Q: The target is MIP18 family-like domain-containing protein: MVTKEEVLEALKAVSDPEIGYDVVNLGLVYDIQINGNRVYIKMTMTAPTCPVTPWILSEAQRVVEELPGVEACDIELVWDPPWNPKMMSDEAKQALNIDY

The starting binder is a nanobody, numbered sequentially: QVQLQESGGGLVQPGGSLRLSCAASGFTISGGVMSWVRQAPGEGREWVSYIRSFIDETYYADSVKGRFTIARDNVKNTLYLLMDSLKSDDTAVYYCARAIAIDGPEPGPLIYLVWGQGTQVTVSS

Modelled complex:
Amino acid sequence: MVTKEEVLEALKAVSDPEIGYDVVNLGLVYDIQINGNRVYIKMTMTAPTCPVTPWILSEAQRVVEELPGVEACDIELVWDPPWNPKMMSDEAKQALNIDY
Amino acid sequence: QVQLQESGGGLVQPGGSLRLSCAASGFTISGGVMSWVRQAPGEGREWVSYIRSFIDETYYADSVKGRFTIARDNVKNTLYLLMDSLKSDDTAVYYCARAIAIDGPEPGPLIYLVWGQGTQVTVSS
């Protein structure tokens, strides 16, 4: 049975190519629910106008579905609560020189 | 290598029925959102129905409620659209698609990731 930690680790392979940091460190992963071999993820984006959103979501779905014990991954794009830079990890904020 | 292939379209008289099939390869349809979208001649694409696999919920456009049924067969990895009581307004190319749901009232907008090539449905007397 897959764990939330394994899902999060897989998602670190998925980066926002315009920012250069992964979706986990950017604070874009809001929720992970696991039901046996099925995974549900709530994700957001830094802005609603991001042209790479379909690619990021497709990559996130792919890396999770490639995990052992995962048959299916359902990702939902959410906008509530709105993302803000405080949601980033301390490492990412420091590396990107972004106001806390 | 992710692919969707529709079939089952054709010419049918008003009031008739058809079953569309969408064979998926490269992923398992029991995950994510699967959708049917249609495009009438000279028009934009119109969402028809989608199924959310994680919660096993189905949704329909008002224009097709009570007449169309979306279904899936996880063993065959195939999505279906069962169309009854067909009208001339249903004439279109029907596409199968893999999608991502966007939070909000359902049914709602989707982000489409993968499209099939489409199958023609023509309802004509």

A: All structures and changes in binding described here are predicted, not measured.

Q: The binder's Phe54, in CDR2, rests against target Asn35, Arg38, Tyr40 and Asp74. Does Phe54Glu make a better or a worse binder?

A: A worse one, by prediction. The variant has no reliable placement, but glutamate probably cannot cover this patch as the ring does.

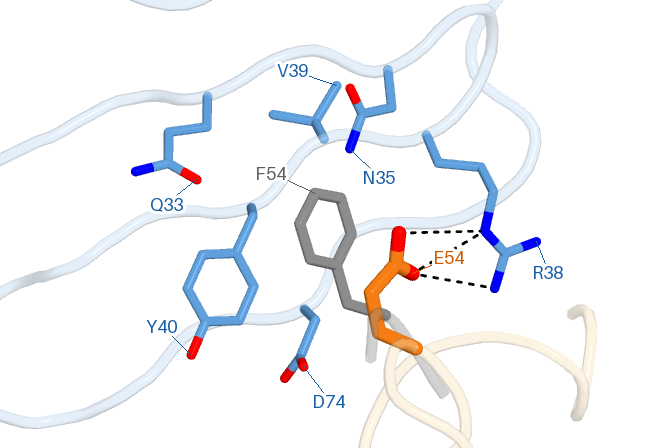
Phe54Glu, with the old side chain gray, the new one orange, and target residues including Asn35, Arg38, Tyr40 and Asp74 blue. In every panel, a dashed line is a polar contact in that particular model; the text goes by what most predictions agree on, which may be fewer bonds.

Q: Does Phe54Ala, which removes the same ring, impair binding?

A: Yes, predicted binding is impaired, and the pose is again uncertain. Alanine adds no charge, so the missing ring is the likely common cause.

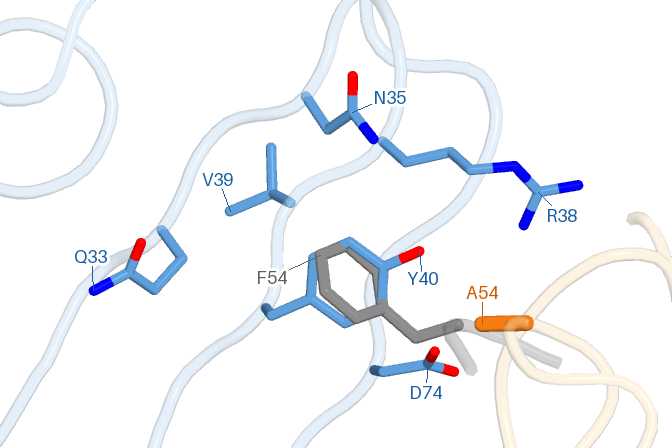
Phe54Ala beside target Asn35, Arg38, Tyr40 and Asp74.

Q: Val33, in the binder's CDR1, only grazes target Asp74. Should I prioritize Val33Tyr?

A: No, predicted binding falls sharply. No dependable pose emerges; tyrosine may be too bulky for this spot.

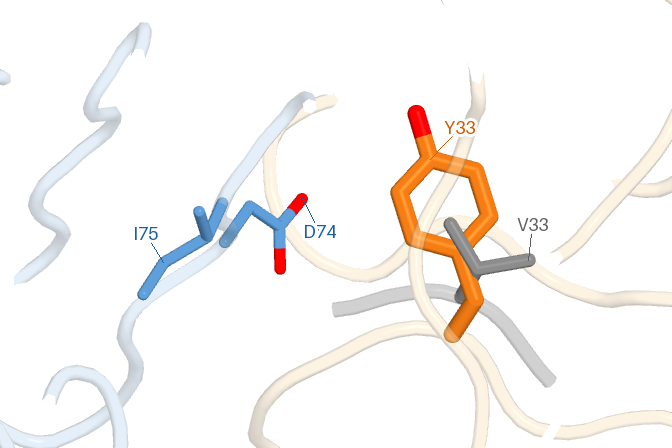
Val33Tyr near target Asp74 and Ile75.

Q: Its neighbor Gly32 makes faint contact with target Cys73 and Asp74. Is the binder better or worse with Gly32Glu?

A: Much worse in the prediction, with no settled placement. A negative charge near the target's acidic Glu65 and Asp74 may be repelled.

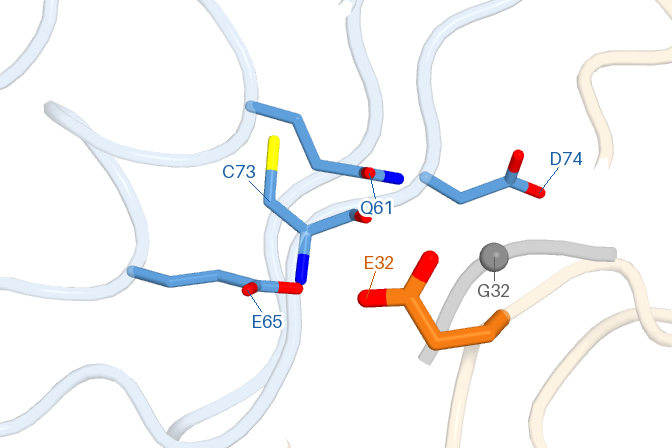
Gly32Glu, laid onto the earlier design's pose, with target Gln61, Glu65, Cys73 and Asp74.

Q: Does Gly32Tyr, at that same lightly engaged glycine, impair binding?

A: No, it greatly improves predicted binding, and this variant becomes the current lead. Tyr32 lies against target Gln61, Ala72 and Cys73, and hydrogen bonds to Glu65 and the Cys73 backbone. It seems to fill unused space between a target helix and strand.

Binder Ser53 trades its backbone hydrogen bond with target Arg38 for a bond to Asp74. Binder Phe54 and Arg98 lose their packing against target Tyr40 and Gln61, respectively.

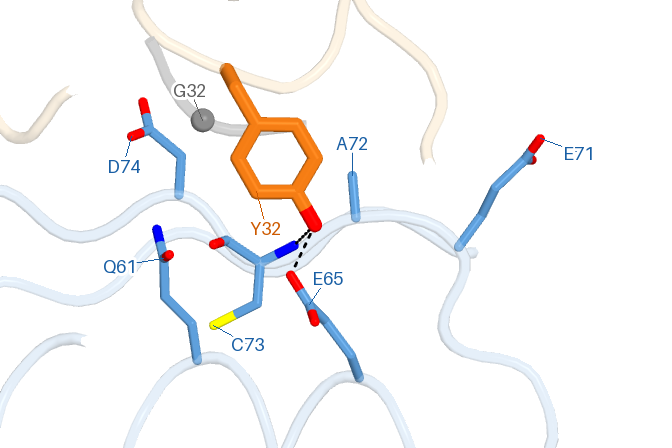
Gly32Tyr among target Gln61, Glu65, Ala72 and Cys73.

Q: Ser53, in CDR2, now touches and hydrogen bonds to target Asp74. Is Ser53Gln worth prioritizing?

A: No, computed binding drops steeply, and the pose is unresolved. Glutamine can also form hydrogen bonds, but is probably too long to make this one.

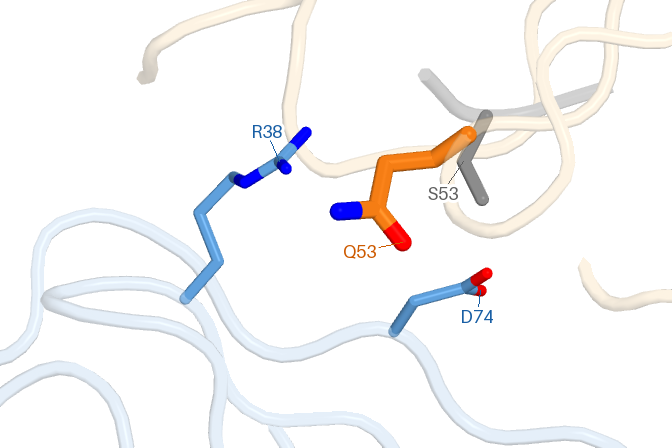
Ser53Gln with target Arg38 and Asp74.

Q: Binder Phe54 now leans on target Arg38. In CDR3, Ile111 meets target Pro54, and Leu113 meets Pro54 and Ser58. How would you assess Phe54Trp/Ile111His/Leu113Trp?

A: As a much worse binder, by prediction, with no trustworthy pose. The tryptophans may crowd the interface, and histidine may weaken a nonpolar contact, but no single swap can be blamed.

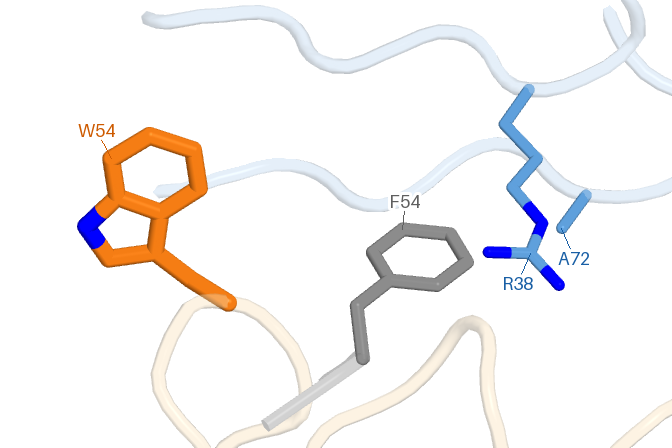
Phe54Trp, laid onto the earlier design's pose, with target Arg38 and Ala72.

Q: Gly31, in CDR1, brushes target Ala72 and Asp74. Does Gly31His impair binding?

A: Yes, predicted binding is badly impaired. His31 contacts target Glu71 and Ala72 and hydrogen bonds to the Glu71 backbone. However, binder Tyr32 loses its hold on Ala72 and Cys73, including the backbone bond. The new contacts apparently displace more valuable ones.

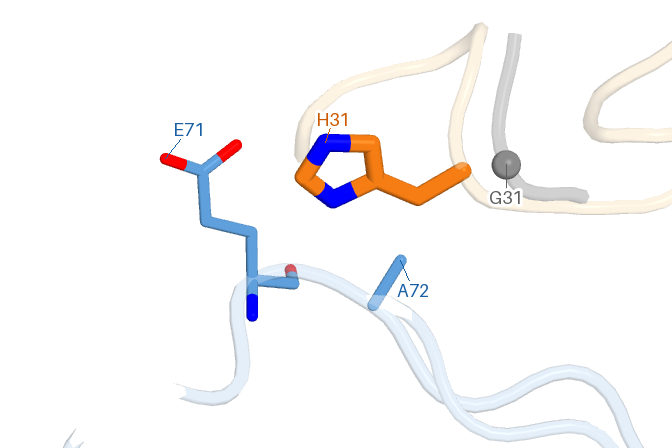
Gly31His next to target Glu71 and Ala72.

Q: In the current lead, Tyr32 touches target Gln61, Ala72 and Cys73 and bonds to Glu65 and the Cys73 backbone. Should Tyr32Phe be a priority?

A: No, expected binding falls a long way, and the variant cannot be placed reliably. Only the hydroxyl is removed, which suggests that its hydrogen bonding matters greatly.

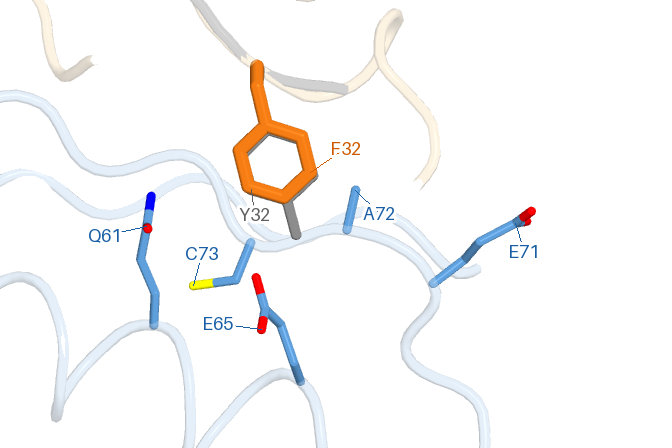
Tyr32Phe, laid onto the earlier design's pose, with target Gln61, Glu65, Ala72 and Cys73.

Q: Tyr32Ser offers those same partners a hydroxyl without a ring. Better or worse?

A: Far worse, as modelled, and again without a clear pose. Serine is probably too short. The site seems to need both the hydroxyl and the ring that positions it.

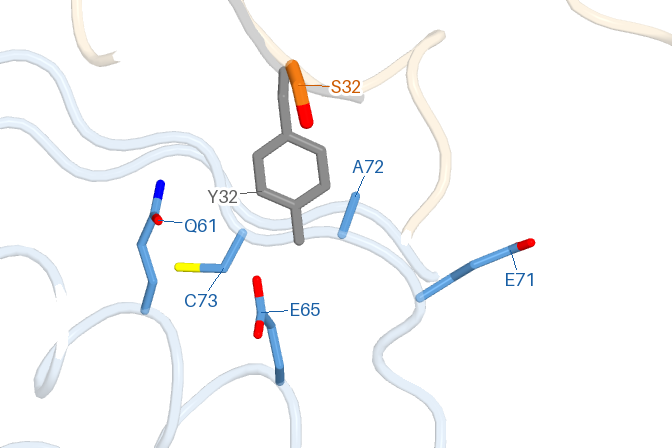
Tyr32Ser, laid onto the earlier design's pose, with target Gln61, Glu65, Ala72 and Cys73.

Q: Ile102, in CDR3, sits against target Leu77. Does Ile102Trp harm binding?

A: Yes, predicted binding weakens. Tryptophan keeps the Leu77 contact and also reaches target Trp79, so the contacts do not explain the loss.

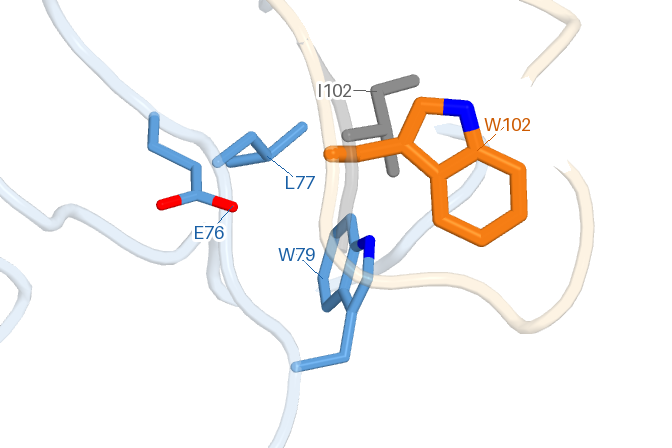
Ile102Trp with target Glu76, Leu77 and Trp79.

Q: Ile100, in the same loop, nestles against target Leu57 and Ile75. Should I put Ile100Lys forward?

A: No, predicted binding falls heavily. The pose is uncertain, but putting a charge against those two hydrophobic side chains is likely to be costly.

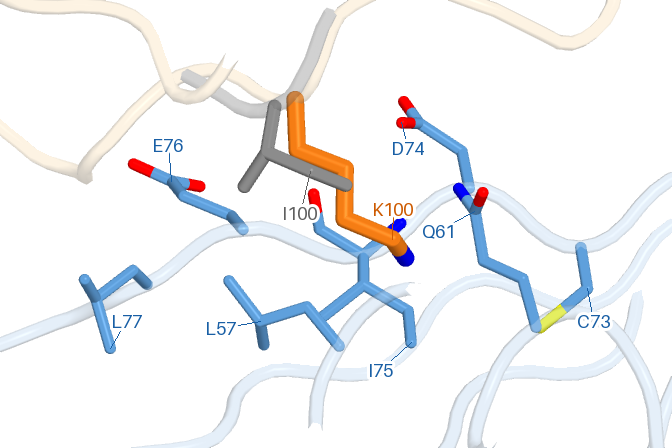
Ile100Lys, laid onto the earlier design's pose, with target Leu57, Gln61, Ile75 and Leu77.

Q: Asp103, also in CDR3, shares a backbone-to-backbone hydrogen bond with target Leu77 and touches Val78. Does Asp103Glu give a better or a worse binder?

A: A better one, by prediction, so it joins Gly32Tyr in the current lead. Glu103 keeps both contacts and adds hydrogen bonds to the backbone of target Trp79 and Asp80. Its extra carbon probably supplies the reach, outweighing the nearby like charge of Asp80. Binder Phe54 also gains contact with target Ala72.

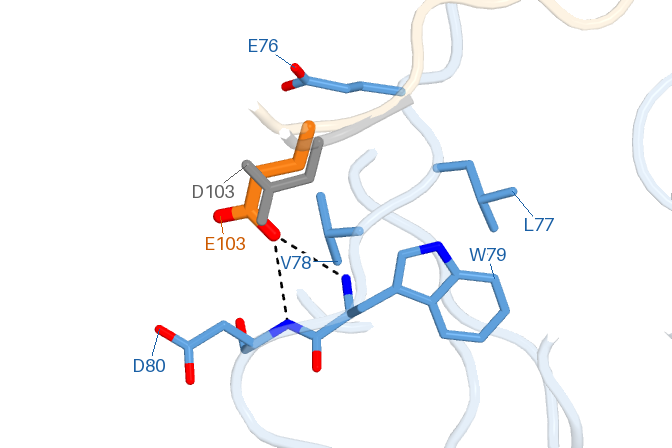
Asp103Glu alongside target Leu77, Val78, Trp79 and Asp80.

Q: Binder Ala101 also pairs its backbone with that of target Leu77. Does Ala101Lys impair binding?

A: No, predicted binding stays about the same, and the swap is not kept. The backbone bond survives, plausibly because it depends little on the side chain. Binder Ser53 and Phe54 lose packing against target Asp74 and Ala72, respectively, at no evident cost.

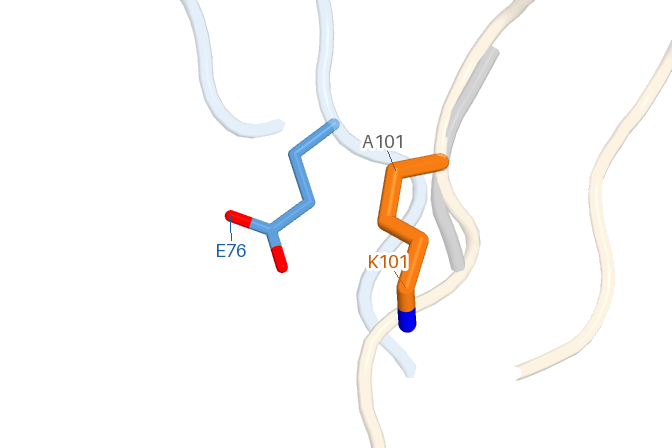
Ala101Lys near target Glu76.

Q: Ile55, in CDR2, has no consistent contact with the target. Should I prioritize Ile55Phe?

A: There is no particular reason to; computed binding is comparable, and the current lead stands. Phe55 meets target Tyr40. Binder Ser30 gains a backbone hydrogen bond to target Arg38, binder Arg52 a salt bridge with Glu76, and binder Phe54 contact with Gln33. Meanwhile, binder Tyr32 leaves target Gln61, and binder Ser53 lets go of Asp74. The gains and losses may cancel.

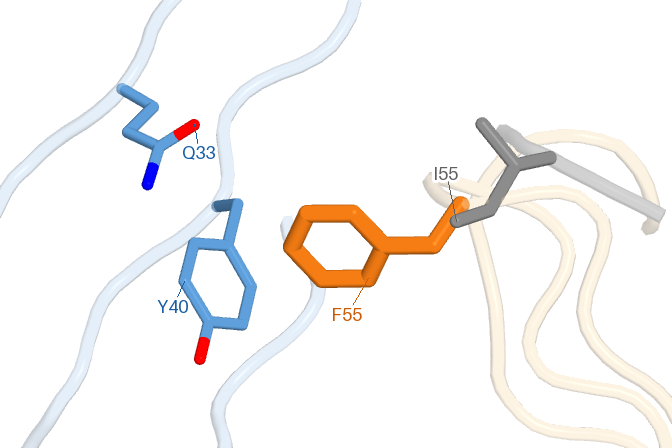
Ile55Phe, with the old binder laid onto the new pose, beside target Gln33 and Tyr40.

Q: Thr28, in CDR1, skims target Glu71, binder Ile55 still lacks a steady partner, and binder Ile102 touches target Leu77. Is Thr28Ile/Ile55Phe/Ile102Val better or worse?

A: Better, as predicted, and all three swaps enter the current lead. Ile28 lightly contacts target Arg38, Glu71 and Ala72, Phe55 rests on Tyr40, and Val102 retains Leu77.

Binder Ser30 gains a hydrogen bond to target Arg38, binder Arg52 a salt bridge with Glu76, and binder Phe54 trades target Ala72 for Val39. Binder Ser53 and Leu113 lose packing against target Asp74 and Leu57, respectively. Ile55Phe alone changes little, so the gain presumably needs one or both of the other swaps, but neither is isolated.

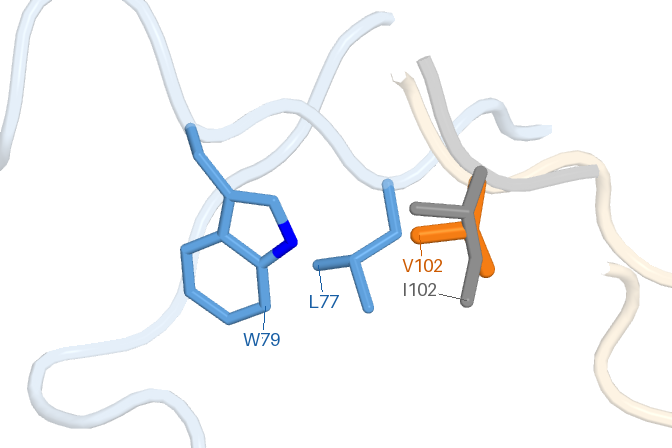
Ile102Val with target Leu77 and Trp79.

Q: Which design is best overall?

A: The one carrying Thr28Ile/Gly32Tyr/Ile55Phe/Ile102Val/Asp103Glu, which has a confidently modelled interface and is predicted to bind far better than the start: QVQLQESGGGLVQPGGSLRLSCAASGFIISGYVMSWVRQAPGEGREWVSYIRSFFDETYYADSVKGRFTIARDNVKNTLYLLMDSLKSDDTAVYYCARAIAVEGPEPGPLIYLVWGQGTQVTVSS

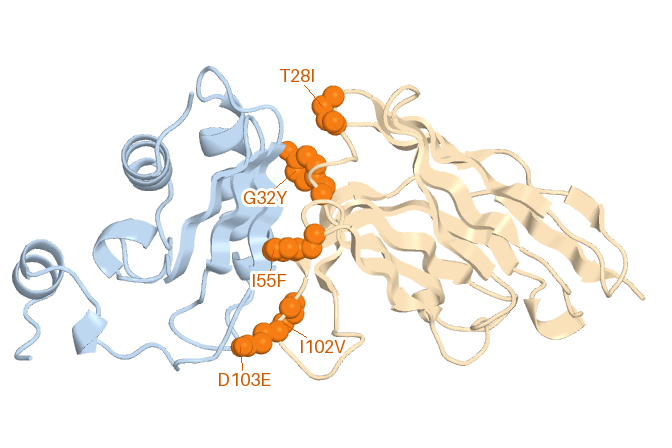
The whole final complex, with the target pale blue, the binder pale orange, and side chains that differ from the start as orange spheres.

Q: What does this target want from a binder?

A: In CDR1, the predictions favor tyrosine at position 32, bonding to target Glu65 and the Cys73 backbone, with compact Gly31 and Val33 beside it. In CDR2, they favor a small Ser53 and the Phe54 ring against target Asn35, Arg38, Val39 and Tyr40.

In CDR3, they favor hydrophobic Ile100 against target Leu57 and Ile75, a modest aliphatic side chain at 102, and Glu103 reaching the backbone of target Trp79 and Asp80. Binder positions 101 and 103 pair with target Leu77 through their backbones. The binder's Ile111 and Leu113 cover target Pro54, and its Arg52 and Arg98 form salt bridges with target Glu76 and Glu65, though none of these four is varied alone.

The predictions argue against glutamate, phenylalanine or serine at binder position 32, losing the ring at 54, lysine at 100, and bulkier side chains at 31, 33, 53 or 102. They also disfavor the combined Phe54Trp/Ile111His/Leu113Trp swaps.